User: The target is the bacterial nucleoid-associated protein E3V55_01005: MKFDIDNILQQAQKMQSQLEKVQKELEEVEVEGSAGGGMVTVKVNGKQELTAIKIEPEVLSEDVEMLEDLVLAAINQAISRSKQSAEEHMQKVTGGLMGNLPGGMKMPFPGS

The starting binder is a nanobody, numbered sequentially along its chain: EVQLVESGGGLVQAGGSLRLSCVASGIDVETAPLAWYRQPPGNERDWVATISKESILYADSVKGRFTVSRDNAKNTLYLQMNSLEPEDTATYYCWDLLNDIWGQGTLVTVSS

Co-folded model of the target and the binder:
Amino acid sequence: MKFDIDNILQQAQKMQSQLEKVQKELEEVEVEGSAGGGMVTVKVNGKQELTAIKIEPEVLSEDVEMLEDLVLAAINQAISRSKQSAEEHMQKVTGGLMGNLPGGMKMPFPGS
Amino acid sequence: EVQLVESGGGLVQAGGSLRLSCVASGIDVETAPLAWYRQPPGNERDWVATISKESILYADSVKGRFTVSRDNAKNTLYLQMNSLEPEDTATYYCWDLLNDIWGQGTLVTVSS
Repeated sequence: MKFDIDNILQQAQKMQSQLEKVQKELEEVEVEGSAGGGMVTVKVNGKQELTAIKIEPEVLSEDVEMLEDLVLAAINQAISRSKQSAEEHMQKVTGGLMGNLPGGMKMPFPGS
Repeated sequence: EVQLVESGGGLVQAGGSLRLSCVASGIDVETAPLAWYRQPPGNERDWVATISKESILYADSVKGRFTVSRDNAKNTLYLQMNSLEPEDTATYYCWDLLNDIWGQGTLVTVSS
């Protein structure tokens, strides 16, 4: 007895195409992290790639360790927000695809 | 597990003083970069001050009135608030910059 392997393969290929589209869409997402009341601000895209940093001149008069800590905090916040944004975007895509998957299988999601 | 517990809030008349405490566990107050934030009623959280090692950075609105200090033996961060104004009314929070951990907050009410 032949299962409908062609339908399952066709669904898997559609899912792969959707995931590739989502990955490209995440490059266009932008999230921001900040620390010290905005004295350090970091921008990250949906693929967790740092795209910008802004440092207010006031912080440069402090010890270098203060700047380093503010930068780390801003980066960690931006990366955390990027991971959350990517997860939410992926769930919208796979949520639409989950209705077509046999048995309600969950999609593997990198970074979670 | 990192935990931060604020205390010392209360009702004080304008011109008065309060000292807030943030007792830490799971981190070492001596080395961890920490911050004070406050949330006025109905408003967003505002940055108050950040301490990193021996360097302390203050928001303009509190410079000269508020002082941050540590007691390493008690693993406690302090916020000494002097010359309080009704605009200082807020819930005050301690924040661990690198672990992104907040305390529960302590309410300060400054009456005119």

Expert: Every structure and outcome here is a computed prediction, with no lab measurement behind it.

User: Assume P33R/S52G/I56V is introduced into the nanobody. Is binding predicted to drop?

Expert: Yes, it is predicted to drop steeply. In the starting design, P33 in CDR1 rests against the target's helical residue D69. S52 in CDR2 hydrogen-bonds to D69 and the backbone of target E65, while I56 only grazes target E62 and M66. The variant has no reliable placement. Losing the serine hydroxyl may matter, but the mutations can't be separated, and the start remains the baseline.

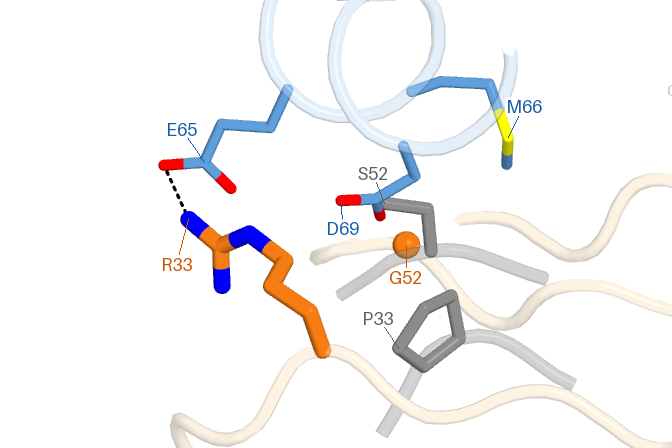
S52G and P33R near target E65, M66 and D69, with old side chains gray, new ones orange and target residues blue. In every panel, a dashed line is a polar contact in that particular model; the text counts only contacts that most of the models share.

User: Does the P33G/K53I/L98Y variant hold onto the target as well as the baseline?

Expert: No, its predicted hold is far weaker. The binder's P33, K53 and L98 touch D69, E65 and L72 respectively, along the target's helix, and the variant finds no dependable pose. Glycine might loosen CDR1, and isoleucine removes a positive charge beside an acidic surface, but neither is tested alone.

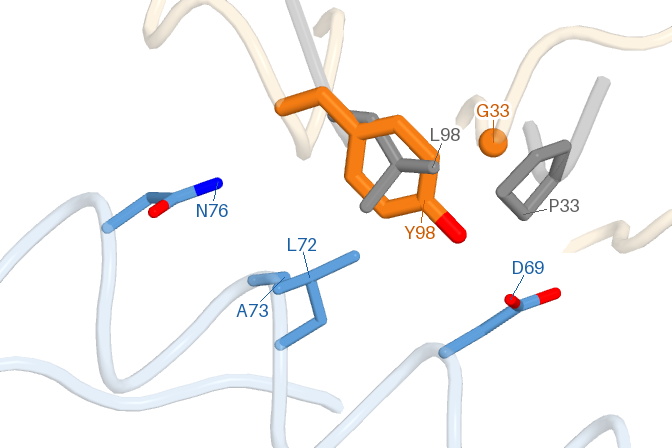
L98Y and P33G beside target D69, L72, A73 and N76.

User: Can I51M out-bind the baseline?

Expert: No, it is predicted to roughly tie. The binder's I51 in CDR2 only brushes target M66, and methionine makes no lasting contact, so there seems little to gain or lose. The baseline stays.

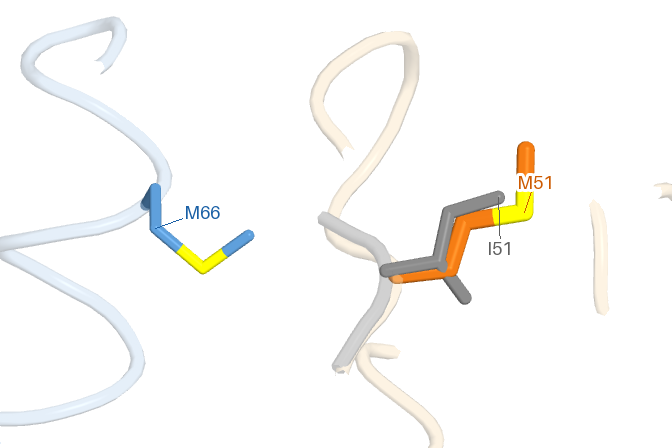
I51M near target M66.

User: Which direction does binding move with T50Q/I51P/I56K?

Expert: Downward, in the prediction. Binder residue 50 still lies against target M66, and 51 and 56 remain marginal, but their neighbors shift. The binder's S52 trades its hydrogen bond to target D69 for one to D63, K53 gains a backbone hydrogen bond to target E65, and S55 leaves M66. Proline may distort CDR2, though any of these mutations could be responsible.

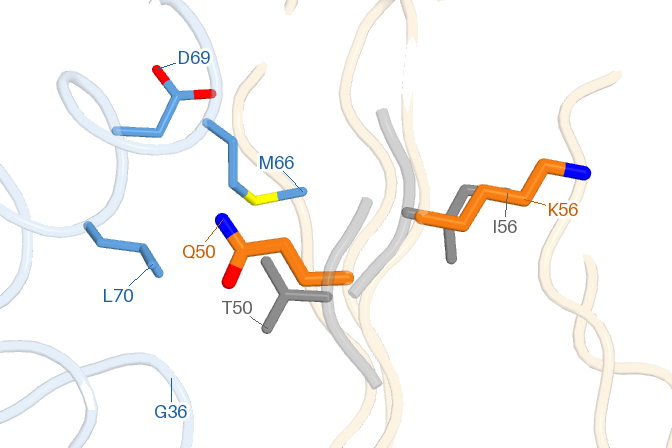
T50Q and I56K with target G36, M66, D69 and L70.

User: If S52N is the only difference from the baseline, does binding remain the same?

Expert: No, it is predicted to fall sharply. The binder's S52 sits against target M66 and D69, hydrogen-bonding to D69 and the E65 backbone. With asparagine, no convincing complex forms. An amide can hydrogen-bond too, so the site probably needs serine's small size and particular geometry.

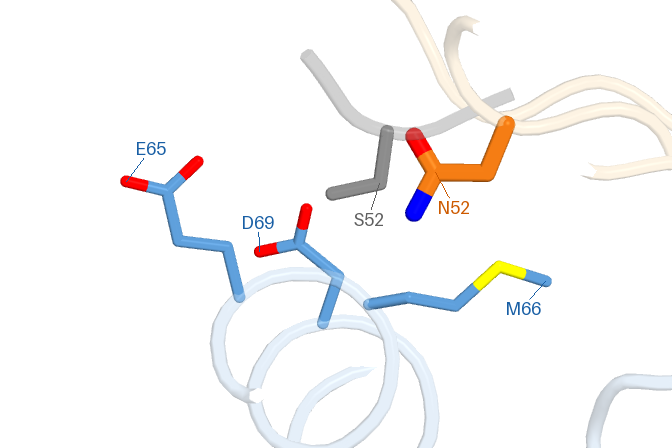
S52N beside target E65, M66 and D69.

User: Suppose I56V/L57I/L97E goes in. Is binding predicted to drop?

Expert: No, it is predicted to rise, and this design becomes the baseline. In CDR2, residue 57 moves from target M39 and E62 to G36, E62 and M66, while 56 stays peripheral. In CDR3, L97 touches target A73, whereas E97 lies against A35 and hydrogen-bonds to the backbone of G36. A carboxylate suits the exposed backbone of a glycine-rich loop.

Elsewhere, the binder's K53 gains a salt bridge to target D69 and L98 reaches A73, although W47 loses M39 and T50 loses M66. The credit belongs to the combination.

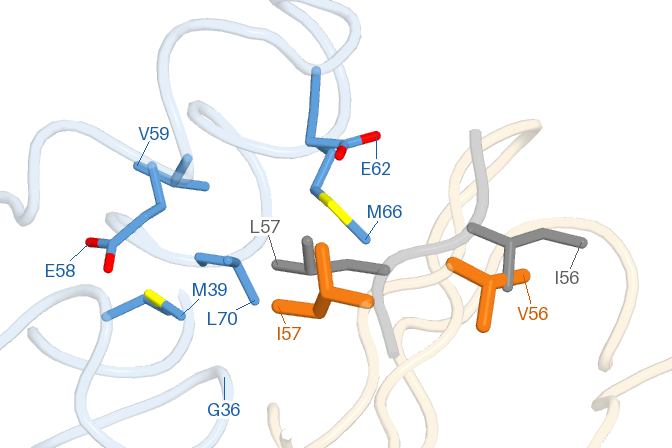
L57I and I56V among target G36, M39, E62 and M66.

User: Does S55A/V56I/I57L hold on as well as this new baseline?

Expert: No, it is predicted to hold less well. The binder's S55 hydrogen-bonds to the target's loop residue D63, which alanine cannot do with its side chain, though it touches E62 and M66. Leucine at 57 gives up target G36 for M39, and 56 remains marginal. Either loss could contribute.

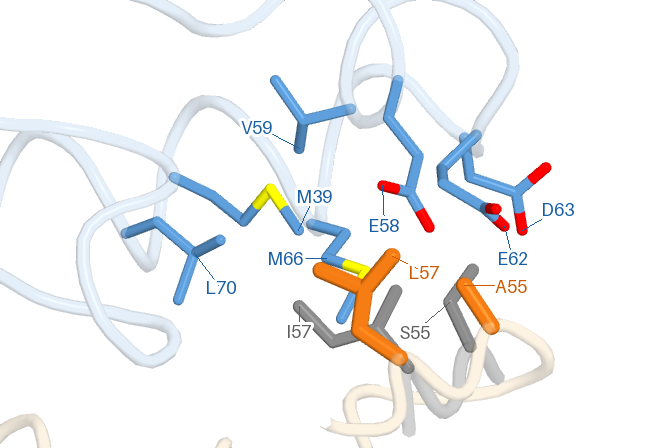
I57L and S55A with target M39, E62, D63 and M66.

User: Can S52H/E97D/L98F out-bind the baseline?

Expert: No, it falls far short in the prediction, with no trustworthy pose. In the baseline, S52 bonds to target D69, E97 bonds to the G36 backbone, and L98 covers L72 and A73. Histidine may crowd the site that rejects asparagine, and aspartate has less reach than glutamate. The individual effects remain unknown.

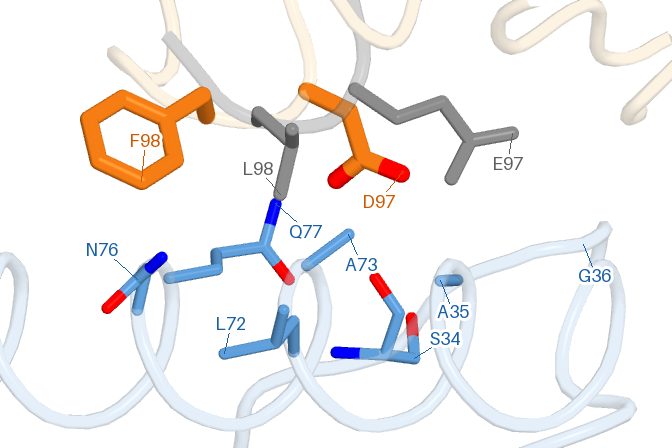
E97D and L98F near target A35, G36, L72, A73 and N76.

User: Which way does binding move with V56I alone?

Expert: Nowhere much; it is predicted to stay flat. Either residue just skims target E62 and M66, and a new salt bridge from the binder's framework K63 to target E58 brings no clear benefit. Valine stays. This suggests that the earlier gain comes from L57I, L97E or both.

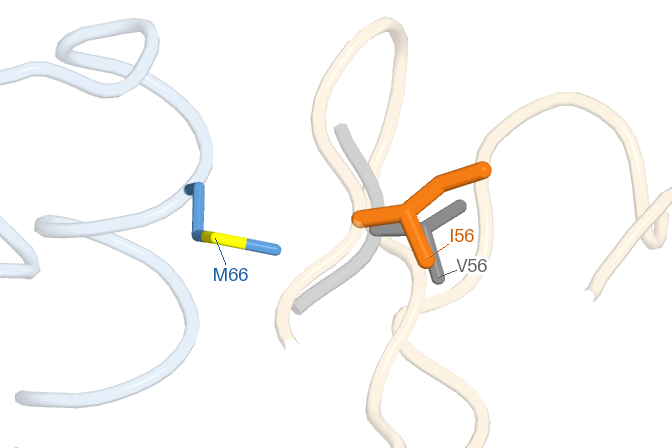
V56I near target M66.

User: If K53R/S55D/I57E is all that changes, does binding remain the same?

Expert: No, a large decrease is predicted, and the binder has no settled position. The baseline's K53 pairs with target D69, S55 bonds to D63, and I57 touches G36, E62 and M66. Arginine keeps the positive charge, but the new carboxylates would face target E62 and D63, so repulsion is a plausible cause.

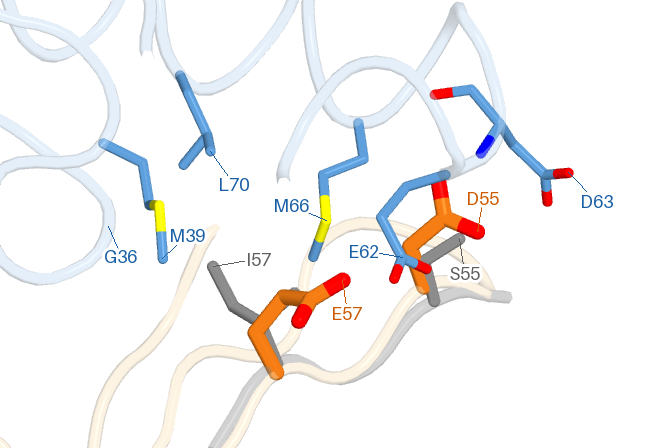
I57E and S55D, laid onto the baseline's pose, near target G36, E62, D63 and M66.

User: Assume V56N is introduced. Is binding predicted to drop?

Expert: Yes, predicted binding drops heavily, and no credible pose remains. The binder's V56 hardly meets target E62 and M66, so its contacts don't explain this. Asparagine may alter the shape of CDR2. Polarity alone seems insufficient as a reason, since the design containing I56K still docks.

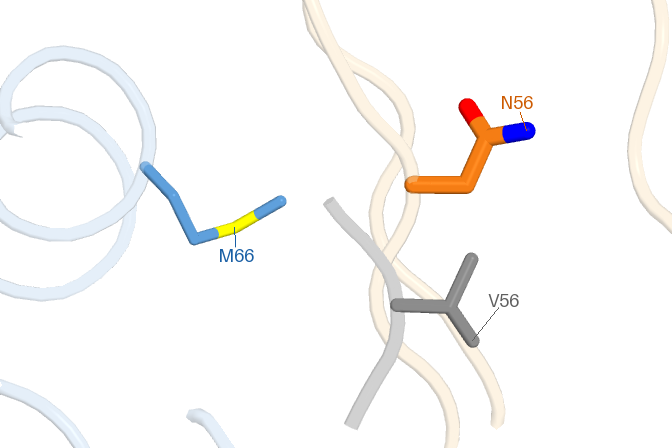
V56N near target M66.

User: Does the P33I variant hold on as well as the baseline?

Expert: Yes, and it is predicted to hold even better, so it becomes the baseline. Proline touches target D69, while isoleucine also reaches A73, one helical turn along. A branched hydrophobic side chain plausibly fills the space over that small alanine. The binder's W47 also regains target M39, S52 settles against D69, and W95 meets Q77.

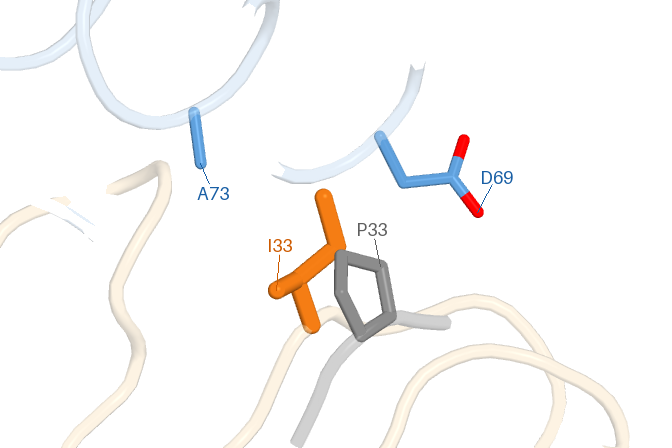
P33I against target D69 and A73.

User: Can I57F out-bind that baseline?

Expert: No, it is predicted to fall short. The binder's I57 now touches target G36 and E62. Phenylalanine keeps E62 and reaches M39 and V59, but leaves G36, and the binder's W47 loses M39. The ring may compete with W47 for space. The weaker design containing I57L also loses the G36 contact, which hints that isoleucine's shape suits this spot.

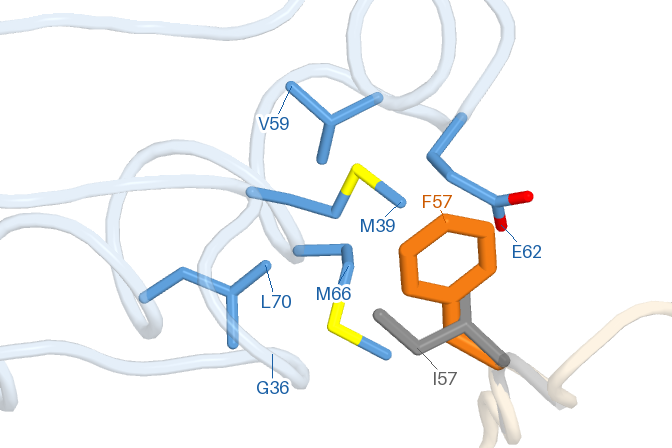
I57F among target G36, M39, V59 and E62.

User: Which direction does binding take with S52G/E97L/N99T?

Expert: Steeply downward, as modelled, with no reliable docking. Glycine removes the hydroxyl that bonds to target D69. The baseline's E97 bonds to the target's G36 backbone and, through its own backbone, to Q77; leucine cannot make the side-chain bond. Binder N99 has no consistent contact. Since the starting design docks with L97, S52G is the stronger suspect.

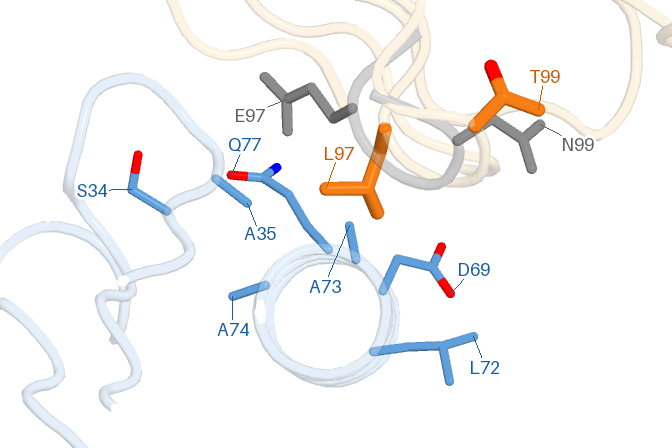
E97L and N99T, laid onto the baseline's pose, near target A35, L72, A73 and Q77.

User: With only T50S/S52R/E97S changed, does binding remain the same?

Expert: No, it is predicted to decrease greatly, leaving no well-defined complex. The binder's T50 and E97 both meet target G36, and serines may be too short to replace them. Arginine at 52 could in principle pair with target D69, but is probably too large for serine's place. These explanations can't be told apart here.

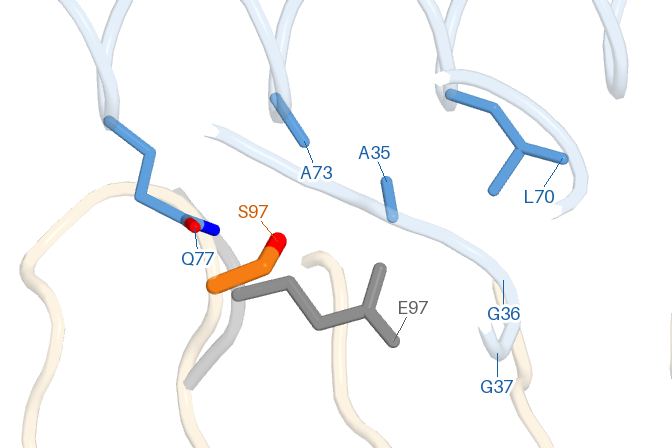
E97S, laid onto the baseline's pose, near target A35, G36, G37 and Q77.

User: Suppose S55L is introduced. Is binding predicted to drop?

Expert: No, it is predicted to stay about level. In this baseline, S55 only lightly touches target D63 and M66, without its earlier hydrogen bonds. Leucine lies more fully against both, yet the added contact brings no clear gain, so serine stays.

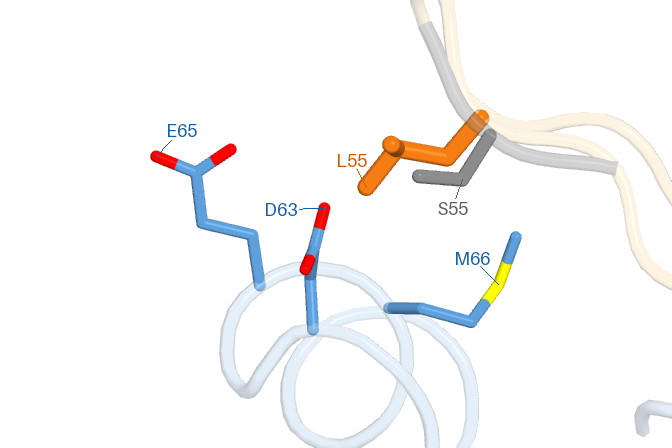
S55L beside target D63, E65 and M66.

User: Does S55V hold on as well as the baseline?

Expert: Yes, about as well in the prediction. Valine rests against target M66, where serine makes only glancing contact. Together with leucine, this suggests that binder position 55 tolerates hydrophobic side chains without needing one. The baseline is unchanged.

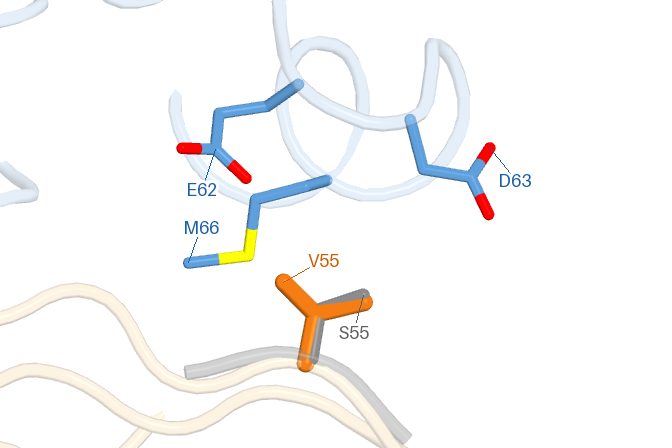
S55V beside target E62, D63 and M66.

User: Can I33R/S52G/K53R out-bind the baseline?

Expert: No, it is predicted to fall far behind, without a dependable pose. The binder's I33, S52 and K53 all converge on target D69, through packing, a hydrogen bond and a salt bridge respectively. Arginines look complementary to that acid, but charge apparently cannot make up for the lost fit. As in the other designs containing S52G, no mutation is isolated.

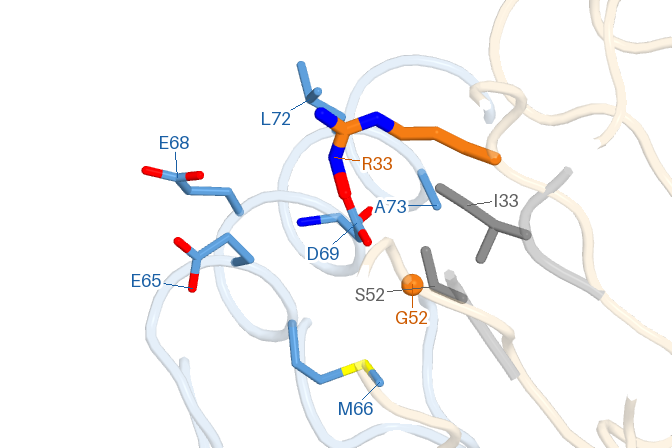
I33R and S52G near target E65, M66, D69 and A73.

User: Which direction does binding move with L98F?

Expert: Upward, according to the prediction, and it becomes the baseline. The binder's L98 covers target L72 and A73. Phenylalanine keeps both, extends to N76 and hydrogen-bonds to it through its own backbone, while binder I57 picks up target M39. The broader ring seems to suit this stretch of helix. The collapse of S52H/E97D/L98F therefore probably comes from the other mutations, although that baseline differs.

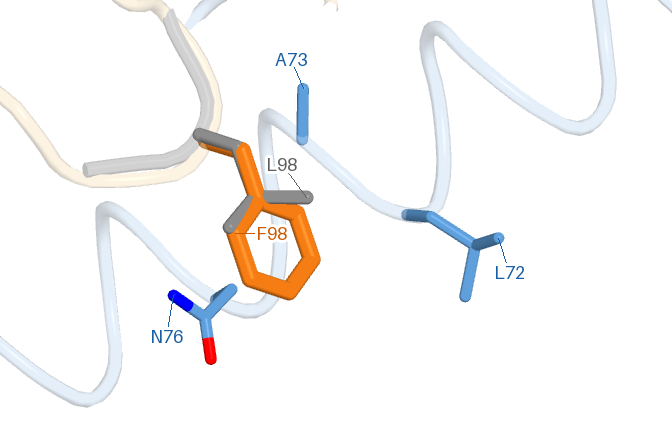
L98F against target L72, A73 and N76.

User: Which design is best overall, and what does this target want from a binder?

Expert: The best carries P33I/I56V/L57I/L97E/L98F. It is predicted to bind far better than the start, with moderate confidence in the modelled interface.

Its sequence is: EVQLVESGGGLVQAGGSLRLSCVASGIDVETAILAWYRQPPGNERDWVATISKESVIYADSVKGRFTVSRDNAKNTLYLQMNSLEPEDTATYYCWDEFNDIWGQGTLVTVSS

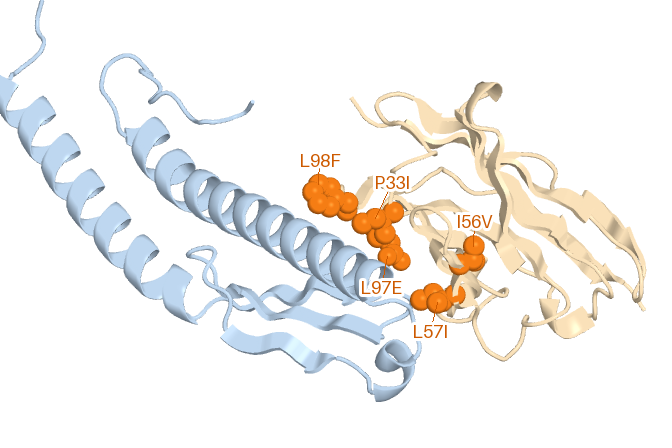
The whole final complex, with the target pale blue, the binder pale orange and side chains that differ from the start as orange spheres.

Along the target's helix, the predictions favor hydrophobic cover from isoleucine at binder position 33, over D69 and A73, and phenylalanine at 98, over L72, A73 and N76. Each helps as a single mutation. They also favor the small hydroxyl of S52 bonding to target D69, with binder K53 forming salt bridges to E65 and D69. Farther along, the binder's W95 meets target Q77 and D100 pairs with R81, though neither is varied.

Around the target's glycine-rich loop, the favored design uses W47 against G36, G37 and M39, T50 and I57 against G36, and E97 bonding to the G36 backbone. The benefits of I57 and E97 are never separated. There is some latitude at the binder's edge, with methionine tolerated at 51, leucine or valine at 55, and isoleucine or valine at 56.

The predictions argue most strongly against replacing S52, since every design that does so loses its pose, though only asparagine is tested alone. They also disfavor asparagine at 56, phenylalanine at 57 and, on evidence from a combined change, acidic residues at 55 and 57 facing the target's E62 and D63.